The target was the protease inhibitor Inh from Pseudomonas.

Target sequence: MKKIIAALALSSTAAMAAPAPDVITRNLQAWAPLEVTLTNGTLQIITDENRVTDQIYQAVLGTGVCGSLWMNKGSWSGVKEVKVLNRHGRQGYVFEGGEADCVELGQLKGDASSAFILERTRWN

Starting nanobody (VHH), with both chains numbered sequentially as shown: QVQLVESGGGLVQPRGSLRLSCAASGFTLSDYVVSWYRQAPGKEREMVSTIVVDKDNTNYSDSVKGRFTISRDNAKNTVYLHMNSLKPEDTAVYYCNAFNGTKNPWGQGTQVTVSS

Here is the predicted structure of the unmutated complex.
Amino acid sequence: MKKIIAALALSSTAAMAAPAPDVITRNLQAWAPLEVTLTNGTLQIITDENRVTDQIYQAVLGTGVCGSLWMNKGSWSGVKEVKVLNRHGRQGYVFEGGEADCVELGQLKGDASSAFILERTRWN
Amino acid sequence: QVQLVESGGGLVQPRGSLRLSCAASGFTLSDYVVSWYRQAPGKEREMVSTIVVDKDNTNYSDSVKGRFTISRDNAKNTVYLHMNSLKPEDTAVYYCNAFNGTKNPWGQGTQVTVSS
Repeated sequence: MKKIIAALALSSTAAMAAPAPDVITRNLQAWAPLEVTLTNGTLQIITDENRVTDQIYQAVLGTGVCGSLWMNKGSWSGVKEVKVLNRHGRQGYVFEGGEADCVELGQLKGDASSAFILERTRWN
Repeated sequence: QVQLVESGGGLVQPRGSLRLSCAASGFTLSDYVVSWYRQAPGKEREMVSTIVVDKDNTNYSDSVKGRFTISRDNAKNTVYLHMNSLKPEDTAVYYCNAFNGTKNPWGQGTQVTVSS
């Protein structure tokens, strides 16, 4: 009879996802992501893609996430890495960088932009 | 040969309007994210608008939202920036960029000057 209740409430309070920075979530609306959360320095983006391709990843990371910094000033505190994942939250890529890396990326042109991103990328 | 060419810049009075064009040749914009940037003298380059071309989804900086509209014409392989209610603060060189994760072409820029 007591199985009902307790398990539910406790699991949701342990490691709370913070709201992602507003400037990031507003800019990401152009990709219509299923979820955007910030947990322990990891910005996680769940896309509505069956598979996140290299092209999707770099566009979302570069123009979506970093682009929010290039568009508007705002608080980016707490973002240390960015995960761009498929609709199931399993397959995708991780950018091992935050605000300072996005500032540097914004000064690059041509193929240097892709090289910069990929040098800081791991598979999920 | 992959190129982006901006056009439509010029001198305009405050509260005036301009339409910038970003025409692509040598590739098709539909697989790209196209962005308009601007840079005024002595300032950092800033992104003012973006369009995810195949989804027709757009975003704008707070400084231009409500005044600028980005749009596409896939038949002409062109993205536009419609600029209304122009202010002296909008004076800058405007650049378009297309990005698809492997290619990152930039235009040469078009000057927009809003007289005070």

All structures and binding effects described here were predicted by computer rather than measured.

## Mutant 1: N59H

N59H was predicted to make the nanobody a far looser binder than its parent, the starting design. In CDR2, N59 had hydrogen-bonded to target N27 and rested against target M71. The histidine mutant could not be placed reliably on the target, perhaps because a ring fitted poorly where a small amide had sat. The mutation was dropped.

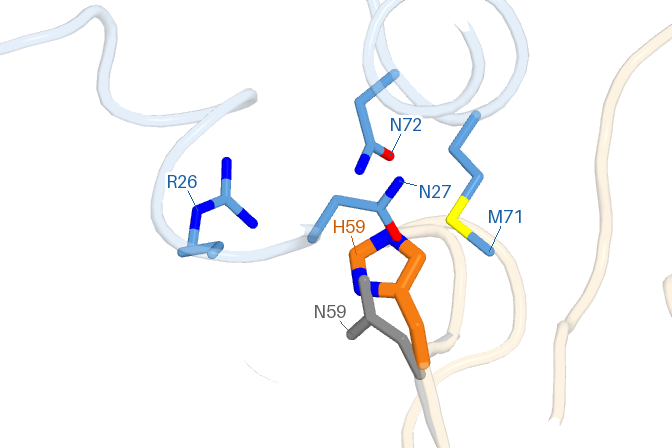
N59H laid onto the parent's pose, with the old side chain in gray, the new one in orange and target R26, N27, M71 and N72 in blue. Dashes in these pictures mark polar contacts in a single prediction; the description keeps to bonds found in a majority of the models.

## Mutant 2: T58V

T58V seemed to leave predicted affinity intact. This CDR2 threonine had no steady contact with the target, and valine only grazed target A30. The neighboring binder residue N59 gained a hydrogen bond to the backbone of target R26, but with no net benefit, and the parent stayed as it was.

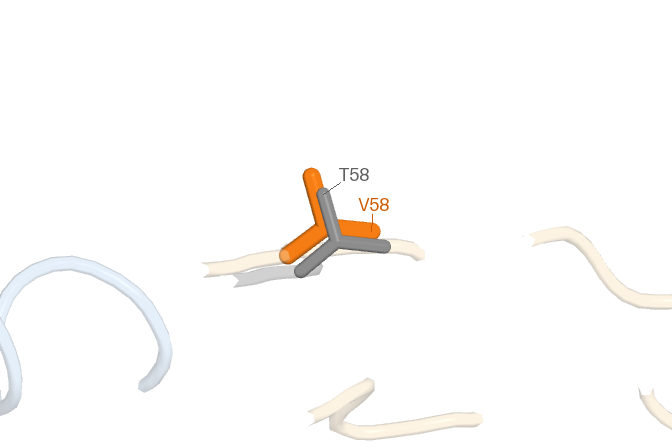
T58V, with no target residue near enough to be drawn.

## Mutant 3: S35N

The S35N mutant performed on par with the parent in the predictions. Serine and asparagine at this CDR1 position both just brushed target T63. Elsewhere, binder Y37 and M47 lost their packing against target W70 and G67, respectively, and binder N104 lost its hydrogen bond to the backbone of target G110, all at little apparent cost. S35 was retained.

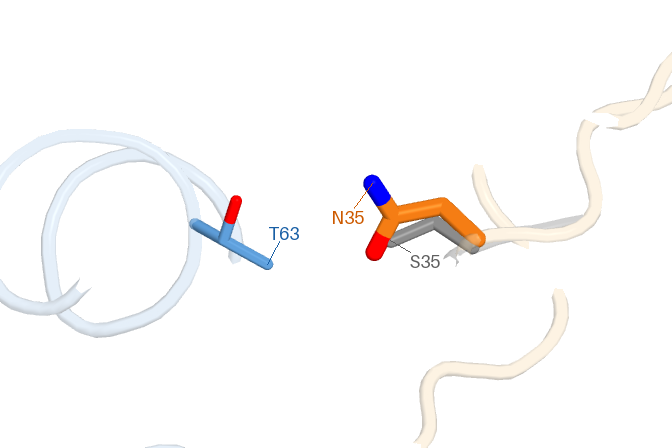
S35N beside target T63.

## Mutant 4: V52M

With V52M, binding was expected to weaken sharply. In CDR2, V52 had sat against A30 and W31 on a target helix, whereas the mutant had no dependable binding pose. The compact valine probably suited a space too shallow for methionine, and it was kept.

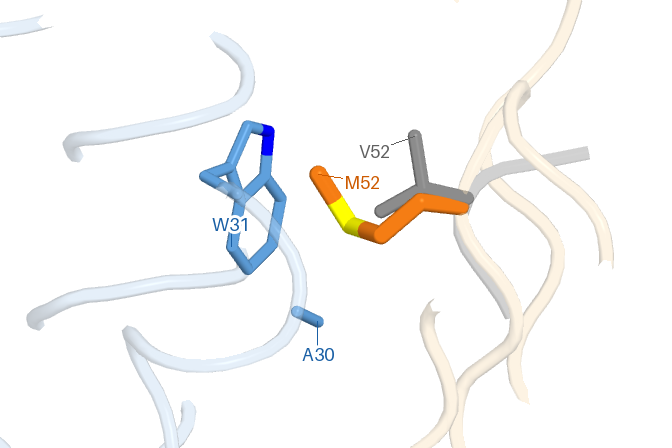
V52M superimposed on the parent's pose, with target A30 and W31.

## Mutant 5: G101H

G101H made the nanobody a much looser binder than the parent, as modelled. The backbone of G101, in CDR3, had hydrogen-bonded to target Q58 and S114, and with histidine no convincing complex emerged. Glycine allows close approaches and unusual backbone angles, either of which this loop may have needed. The mutation was set aside.

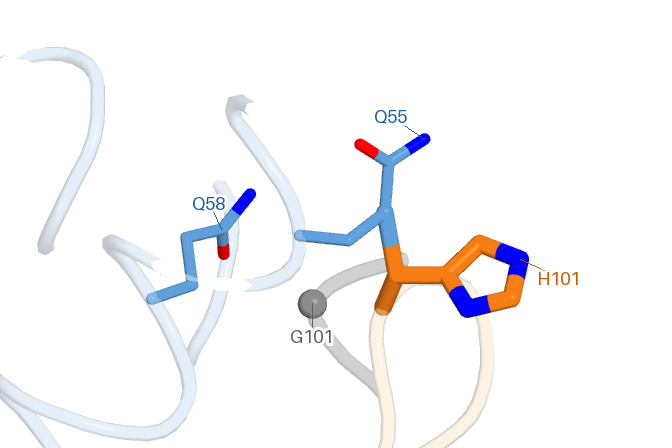
G101H near target Q55 and Q58.

## Mutant 6: T102V

T102V appeared to preserve the computed affinity. This CDR3 threonine had only skimmed target D54, Q55 and D111, and the similarly shaped valine made equally faint contact with target D111 and S114. The hydroxyl group evidently mattered little here, and the mutation was not carried forward.

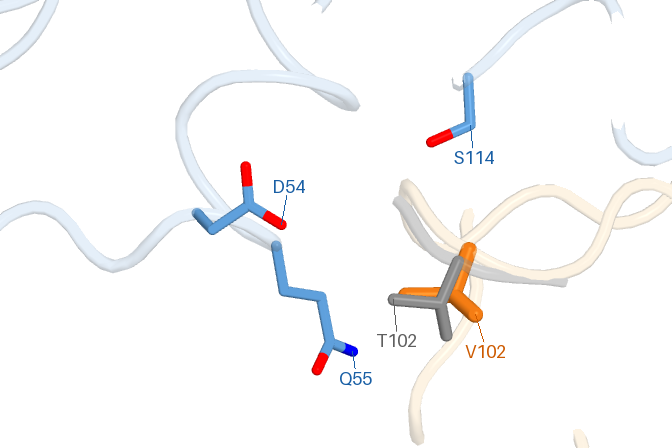
T102V with target D54, Q55 and S114.

## Mutant 7: T50S

The T50S mutant was predicted to perform about as well as the parent. In CDR2, T50 had leaned on target M71, while serine, a methyl group smaller, scarcely reached target T63 and M71. Binder M47 also lost its packing against target G67. A new hydrogen bond from binder N59 to the backbone of target N27 may have offset these losses. The parent was unchanged.

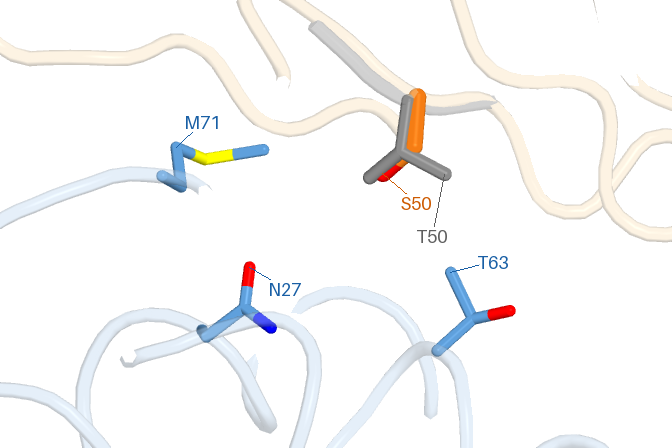
T50S among target N27, T63 and M71.

## Mutant 8: N104Y

When N104Y was applied, modelled binding weakened greatly. In CDR3, N104 had nestled against target G110, hydrogen-bonding to its backbone and to target S113. The mutant's position on the target was uncertain, but a long aromatic side chain was plausibly unable to reproduce these close polar contacts. N104 stayed.

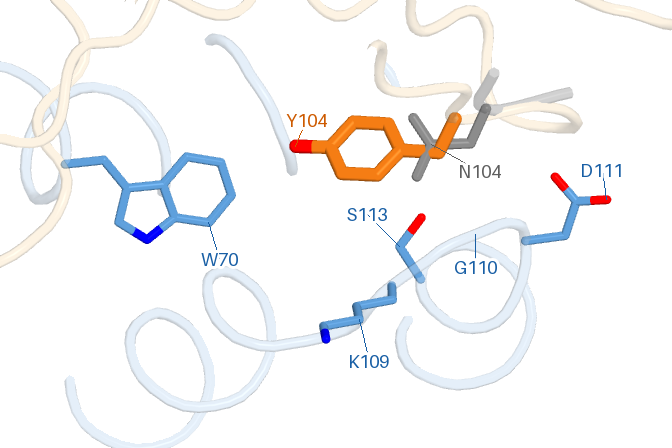
N104Y with target W70, K109, G110, D111 and S113.

## Mutant 9: F99Q

F99Q was predicted to make the nanobody a tighter binder than the parent. In CDR3, F99 had packed against target Q58 and A59, whereas glutamine hydrogen-bonded to target T63. Binder R45, in the framework, gained a hydrogen bond to the backbone of target L108 and packing against target K109. Meanwhile, binder G101 gave up its hydrogen bonds to target Q58 and S114, as did binder N104 with target S113.

Replacing a rigid ring with a flexible polar side chain may have let the wider interface settle more favorably, so the gain need not have come from the glutamine's own hydrogen bond. The F99Q mutant became the parent.

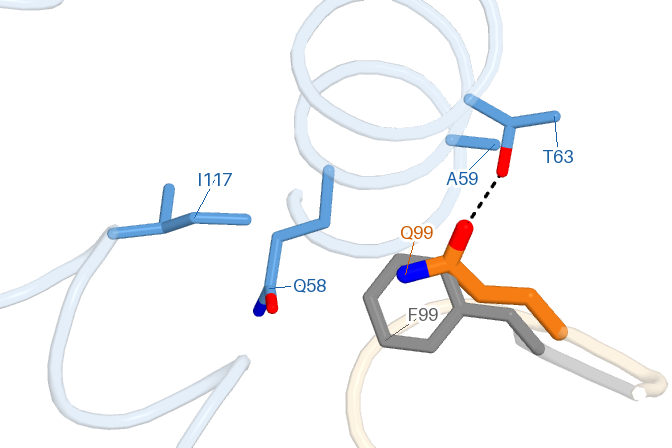
F99Q with target Q58, A59, T63 and I117.

## Mutant 10: K55M

K55M seemed to diminish predicted affinity severely. This CDR2 lysine had made only glancing contact with target A30, yet swapping it for an uncharged side chain of similar length left no reliable pose. The contacts did not explain so large an effect. K55 was retained.

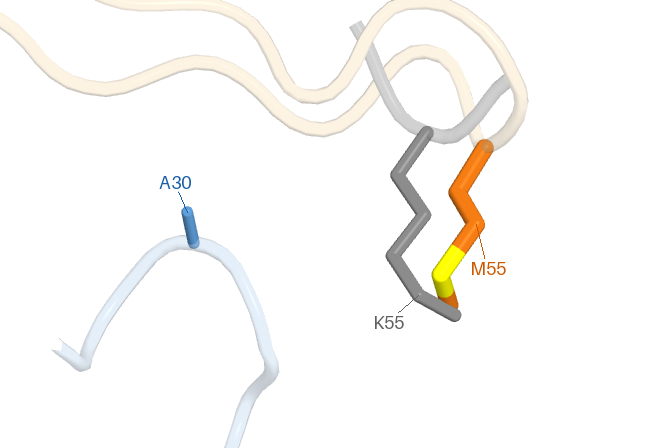
K55M next to target A30.

## Mutant 11: V33F

The V33F mutant performed far worse than the parent in the predictions. In CDR1, V33 had fitted against both W31 and T63 of the target. Phenylalanine kept W31 but exchanged T63 for target A59, and binder N59 lost its packing against target N27. The ring was probably too bulky to sit here without disturbing nearby contacts, and it was not adopted.

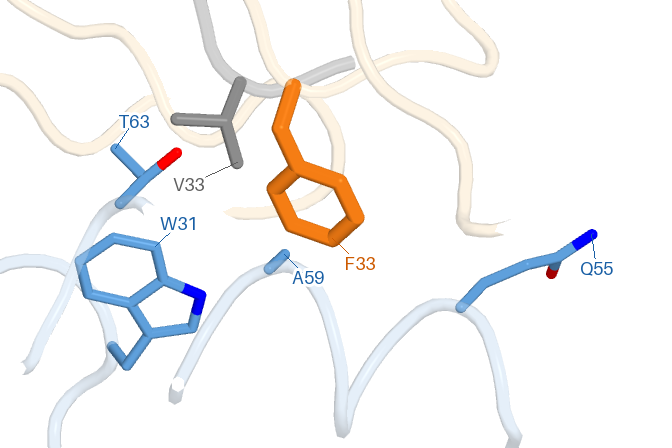
V33F with target W31, Q55, A59 and T63.

## Mutant 12: N57L

With N57L, the hold on the target was expected to weaken markedly. In CDR2, N57 had lain against target A30 and hydrogen-bonded to its backbone. Leucine, similar in shape but without a polar group, merely brushed target Q29 and A30. Packing of binder V52 on target W31 and of binder N59 on target N27 also disappeared, suggesting that the amide helped seat the whole loop. The mutation was discarded.

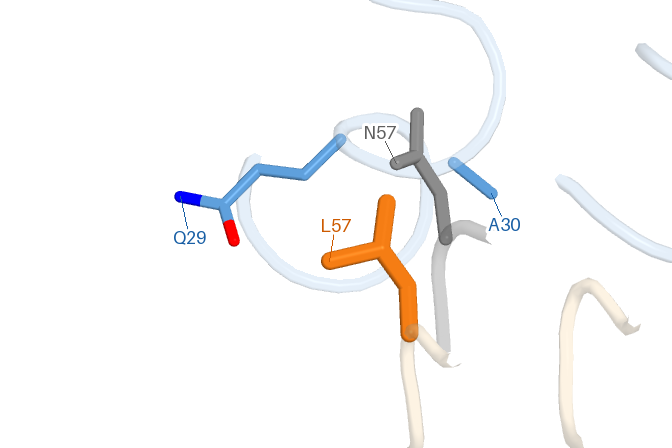
N57L beside target Q29 and A30.

## Mutant 13: G101L

G101L gave a far looser predicted binder than the parent. Here G101 of CDR3 only lightly touched target Q55 and Q58, yet the leucine mutant could not be positioned with confidence. As the glycine's hydrogen bonds were already gone, its small size or backbone freedom was the likelier requirement, consistent with G101H. Glycine remained.

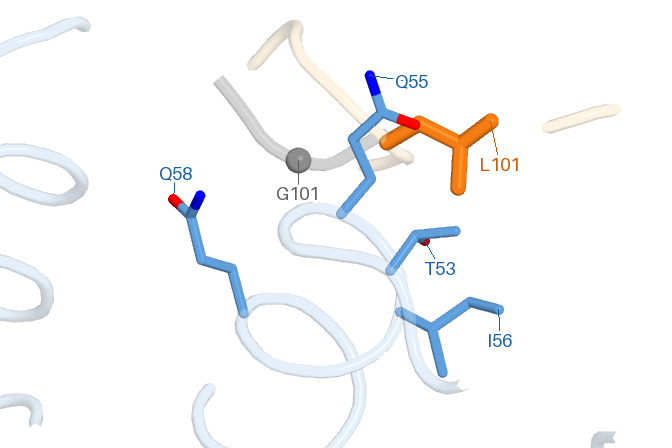
G101L with target T53, Q55, I56 and Q58.

## Mutant 14: V33I

V33I appeared to cut the computed affinity steeply. Isoleucine maintained this CDR1 position's packing against target W31 but not against target T63. The pose shifted, and binder N59 again lost its packing against target N27. Together with V33F, this suggested a site too snug for even one extra carbon, and V33 was kept.

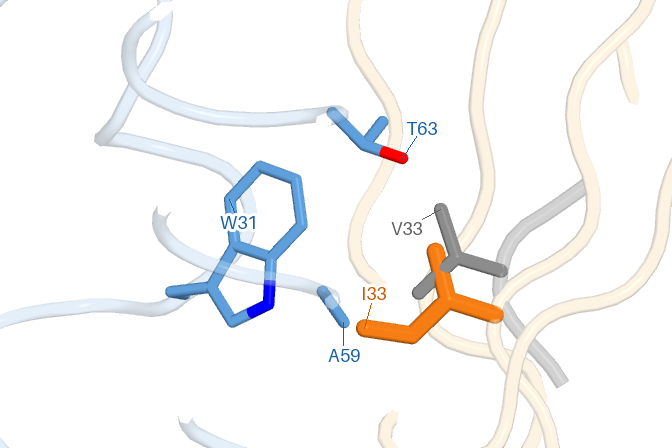
V33I with target W31, A59 and T63.

## Mutant 15: N100G

The N100G mutant was predicted to perform far better than the parent. Both asparagine and glycine at this CDR3 position only grazed target Q55, and the contacts changed elsewhere. Binder K55 came to rest on target W31, binder Q99 traded its hydrogen bond with target T63 for packing against target A59, and binder T50 eased away from target M71.

The benefit was therefore probably indirect, with glycine allowing a loop shape that seated the nanobody better. N100G joined F99Q in the new parent.

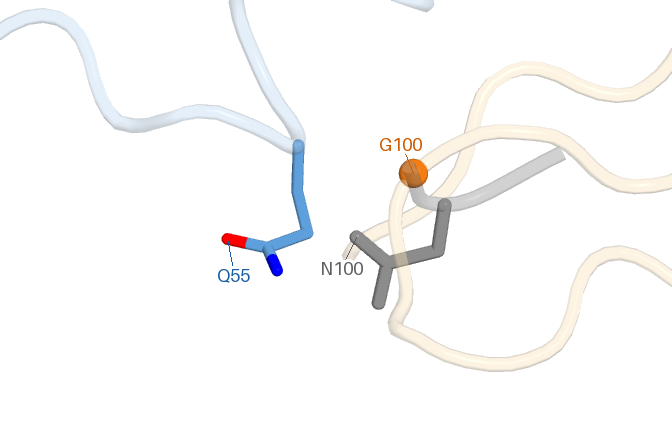
N100G near target Q55.

## Mutant 16: N59G

When N59G was applied, computed binding weakened drastically. In this parent, N59 of CDR2 had hydrogen-bonded to both the side chain and the backbone of target N27 while packing against target N27 and M71. Glycine kept only a trace of contact with M71, and binder K55 lost its packing against target W31. With histidine also disfavored, the site seemed to need asparagine's particular size and polarity. N59 stayed.

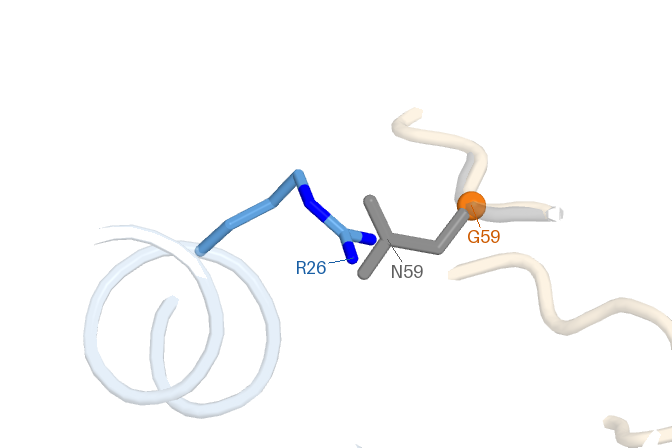
N59G with target R26, the parent laid onto the mutant's pose.

## Mutant 17: T50M

T50M made the nanobody a tighter binder than the parent, according to the prediction. In CDR2, T50 had been only just within reach of target W31, T63 and M71, whereas methionine packed against W31 and M71. Its long, flexible, nonpolar side chain likely filled a hydrophobic gap. That reading also fitted the neutral T50S result, if neither short side chain had contributed much. T50M was carried forward with F99Q and N100G.

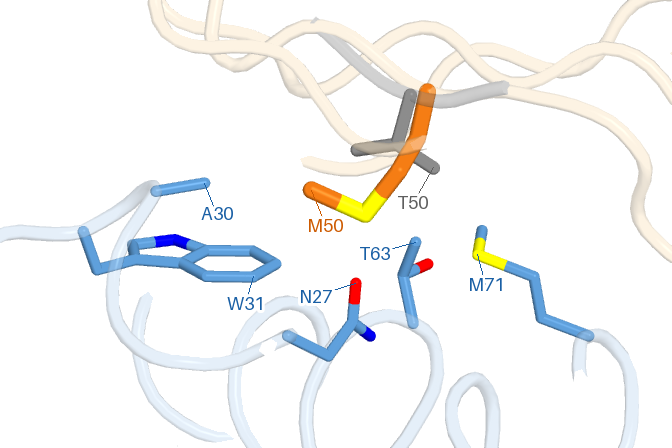
T50M among target N27, A30, W31, T63 and M71.

## Mutant 18: G101L

G101L, now made in the parent carrying T50M+F99Q+N100G, seemed to diminish predicted affinity greatly. Glycine's faint contact with target Q55 gave way to an equally faint one between leucine and target S114. The backbone of binder D31 gained a hydrogen bond to target Q55, and binder M50 and N104 gained packing against target T63 and G110, respectively, while binder K55 lost its packing against target W31.

These contacts alone did not account for the drop. As before, CDR3 appeared to need glycine here, and the mutation was dropped.

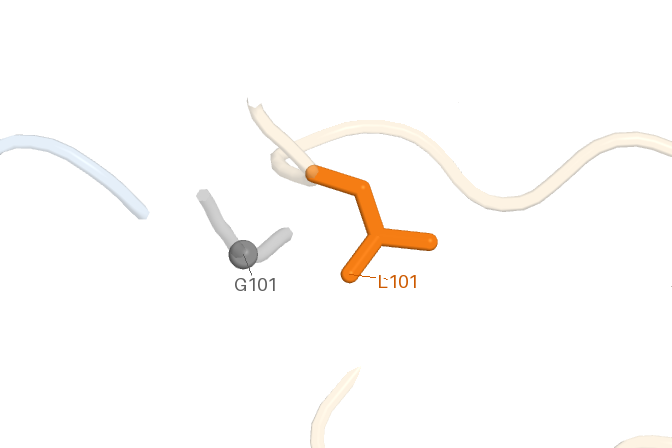
G101L, with the parent laid onto the mutant's pose and no target residue close enough to be drawn.

## The resulting design

The best design overall carried T50M+F99Q+N100G. It was predicted to bind far better than the starting nanobody, and its interface was modelled with confidence.

Final sequence: QVQLVESGGGLVQPRGSLRLSCAASGFTLSDYVVSWYRQAPGKEREMVSMIVVDKDNTNYSDSVKGRFTISRDNAKNTVYLHMNSLKPEDTAVYYCNAQGGTKNPWGQGTQVTVSS

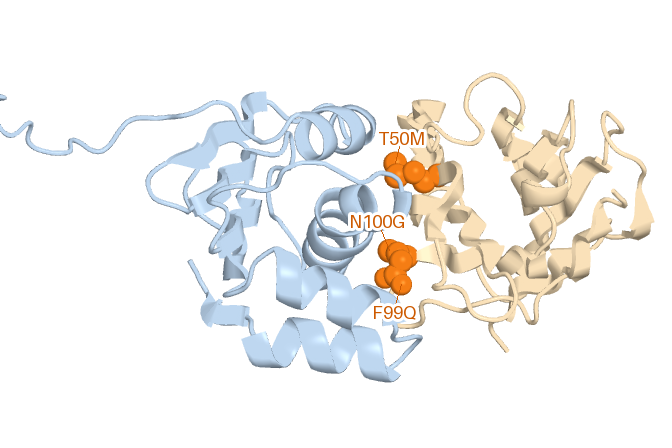
The whole final complex, with the target in pale blue, the binder in pale orange and the changes T50M+F99Q+N100G as orange spheres.

## What the predictions favored

The predictions favored closely fitted nonpolar side chains around target W31 and M71. That meant compact valines at binder positions 33 and 52, and a longer methionine at 50 that reached both target residues. Beside them, asparagines at binder positions 57 and 59 hydrogen-bonded to the backbone of target A30 and to target N27. Lysine was preferred to methionine at binder position 55, where it ultimately lay against target W31.

The nanobody's framework also carried part of the modelled interface, although these positions were never mutated. Its Y37 and M47 covered target W70, and its M47 and S61 met target M71. Binder D62 formed a salt bridge with target R26, binder R45 hydrogen-bonded to the backbone of target G106 and L108, and binder R45 and W106 rested on target K109.

In CDR3, the predictions favored polar or minimal residues: glutamine at 99, glycines at 100 and 101, and asparagine at 104. Conservative changes at binder positions 35, 58 and 102 made little difference. The changes to avoid, as predicted, were added bulk at 33, 52, 101 or 104, loss of the asparagine at 57 or 59, and methionine at 55.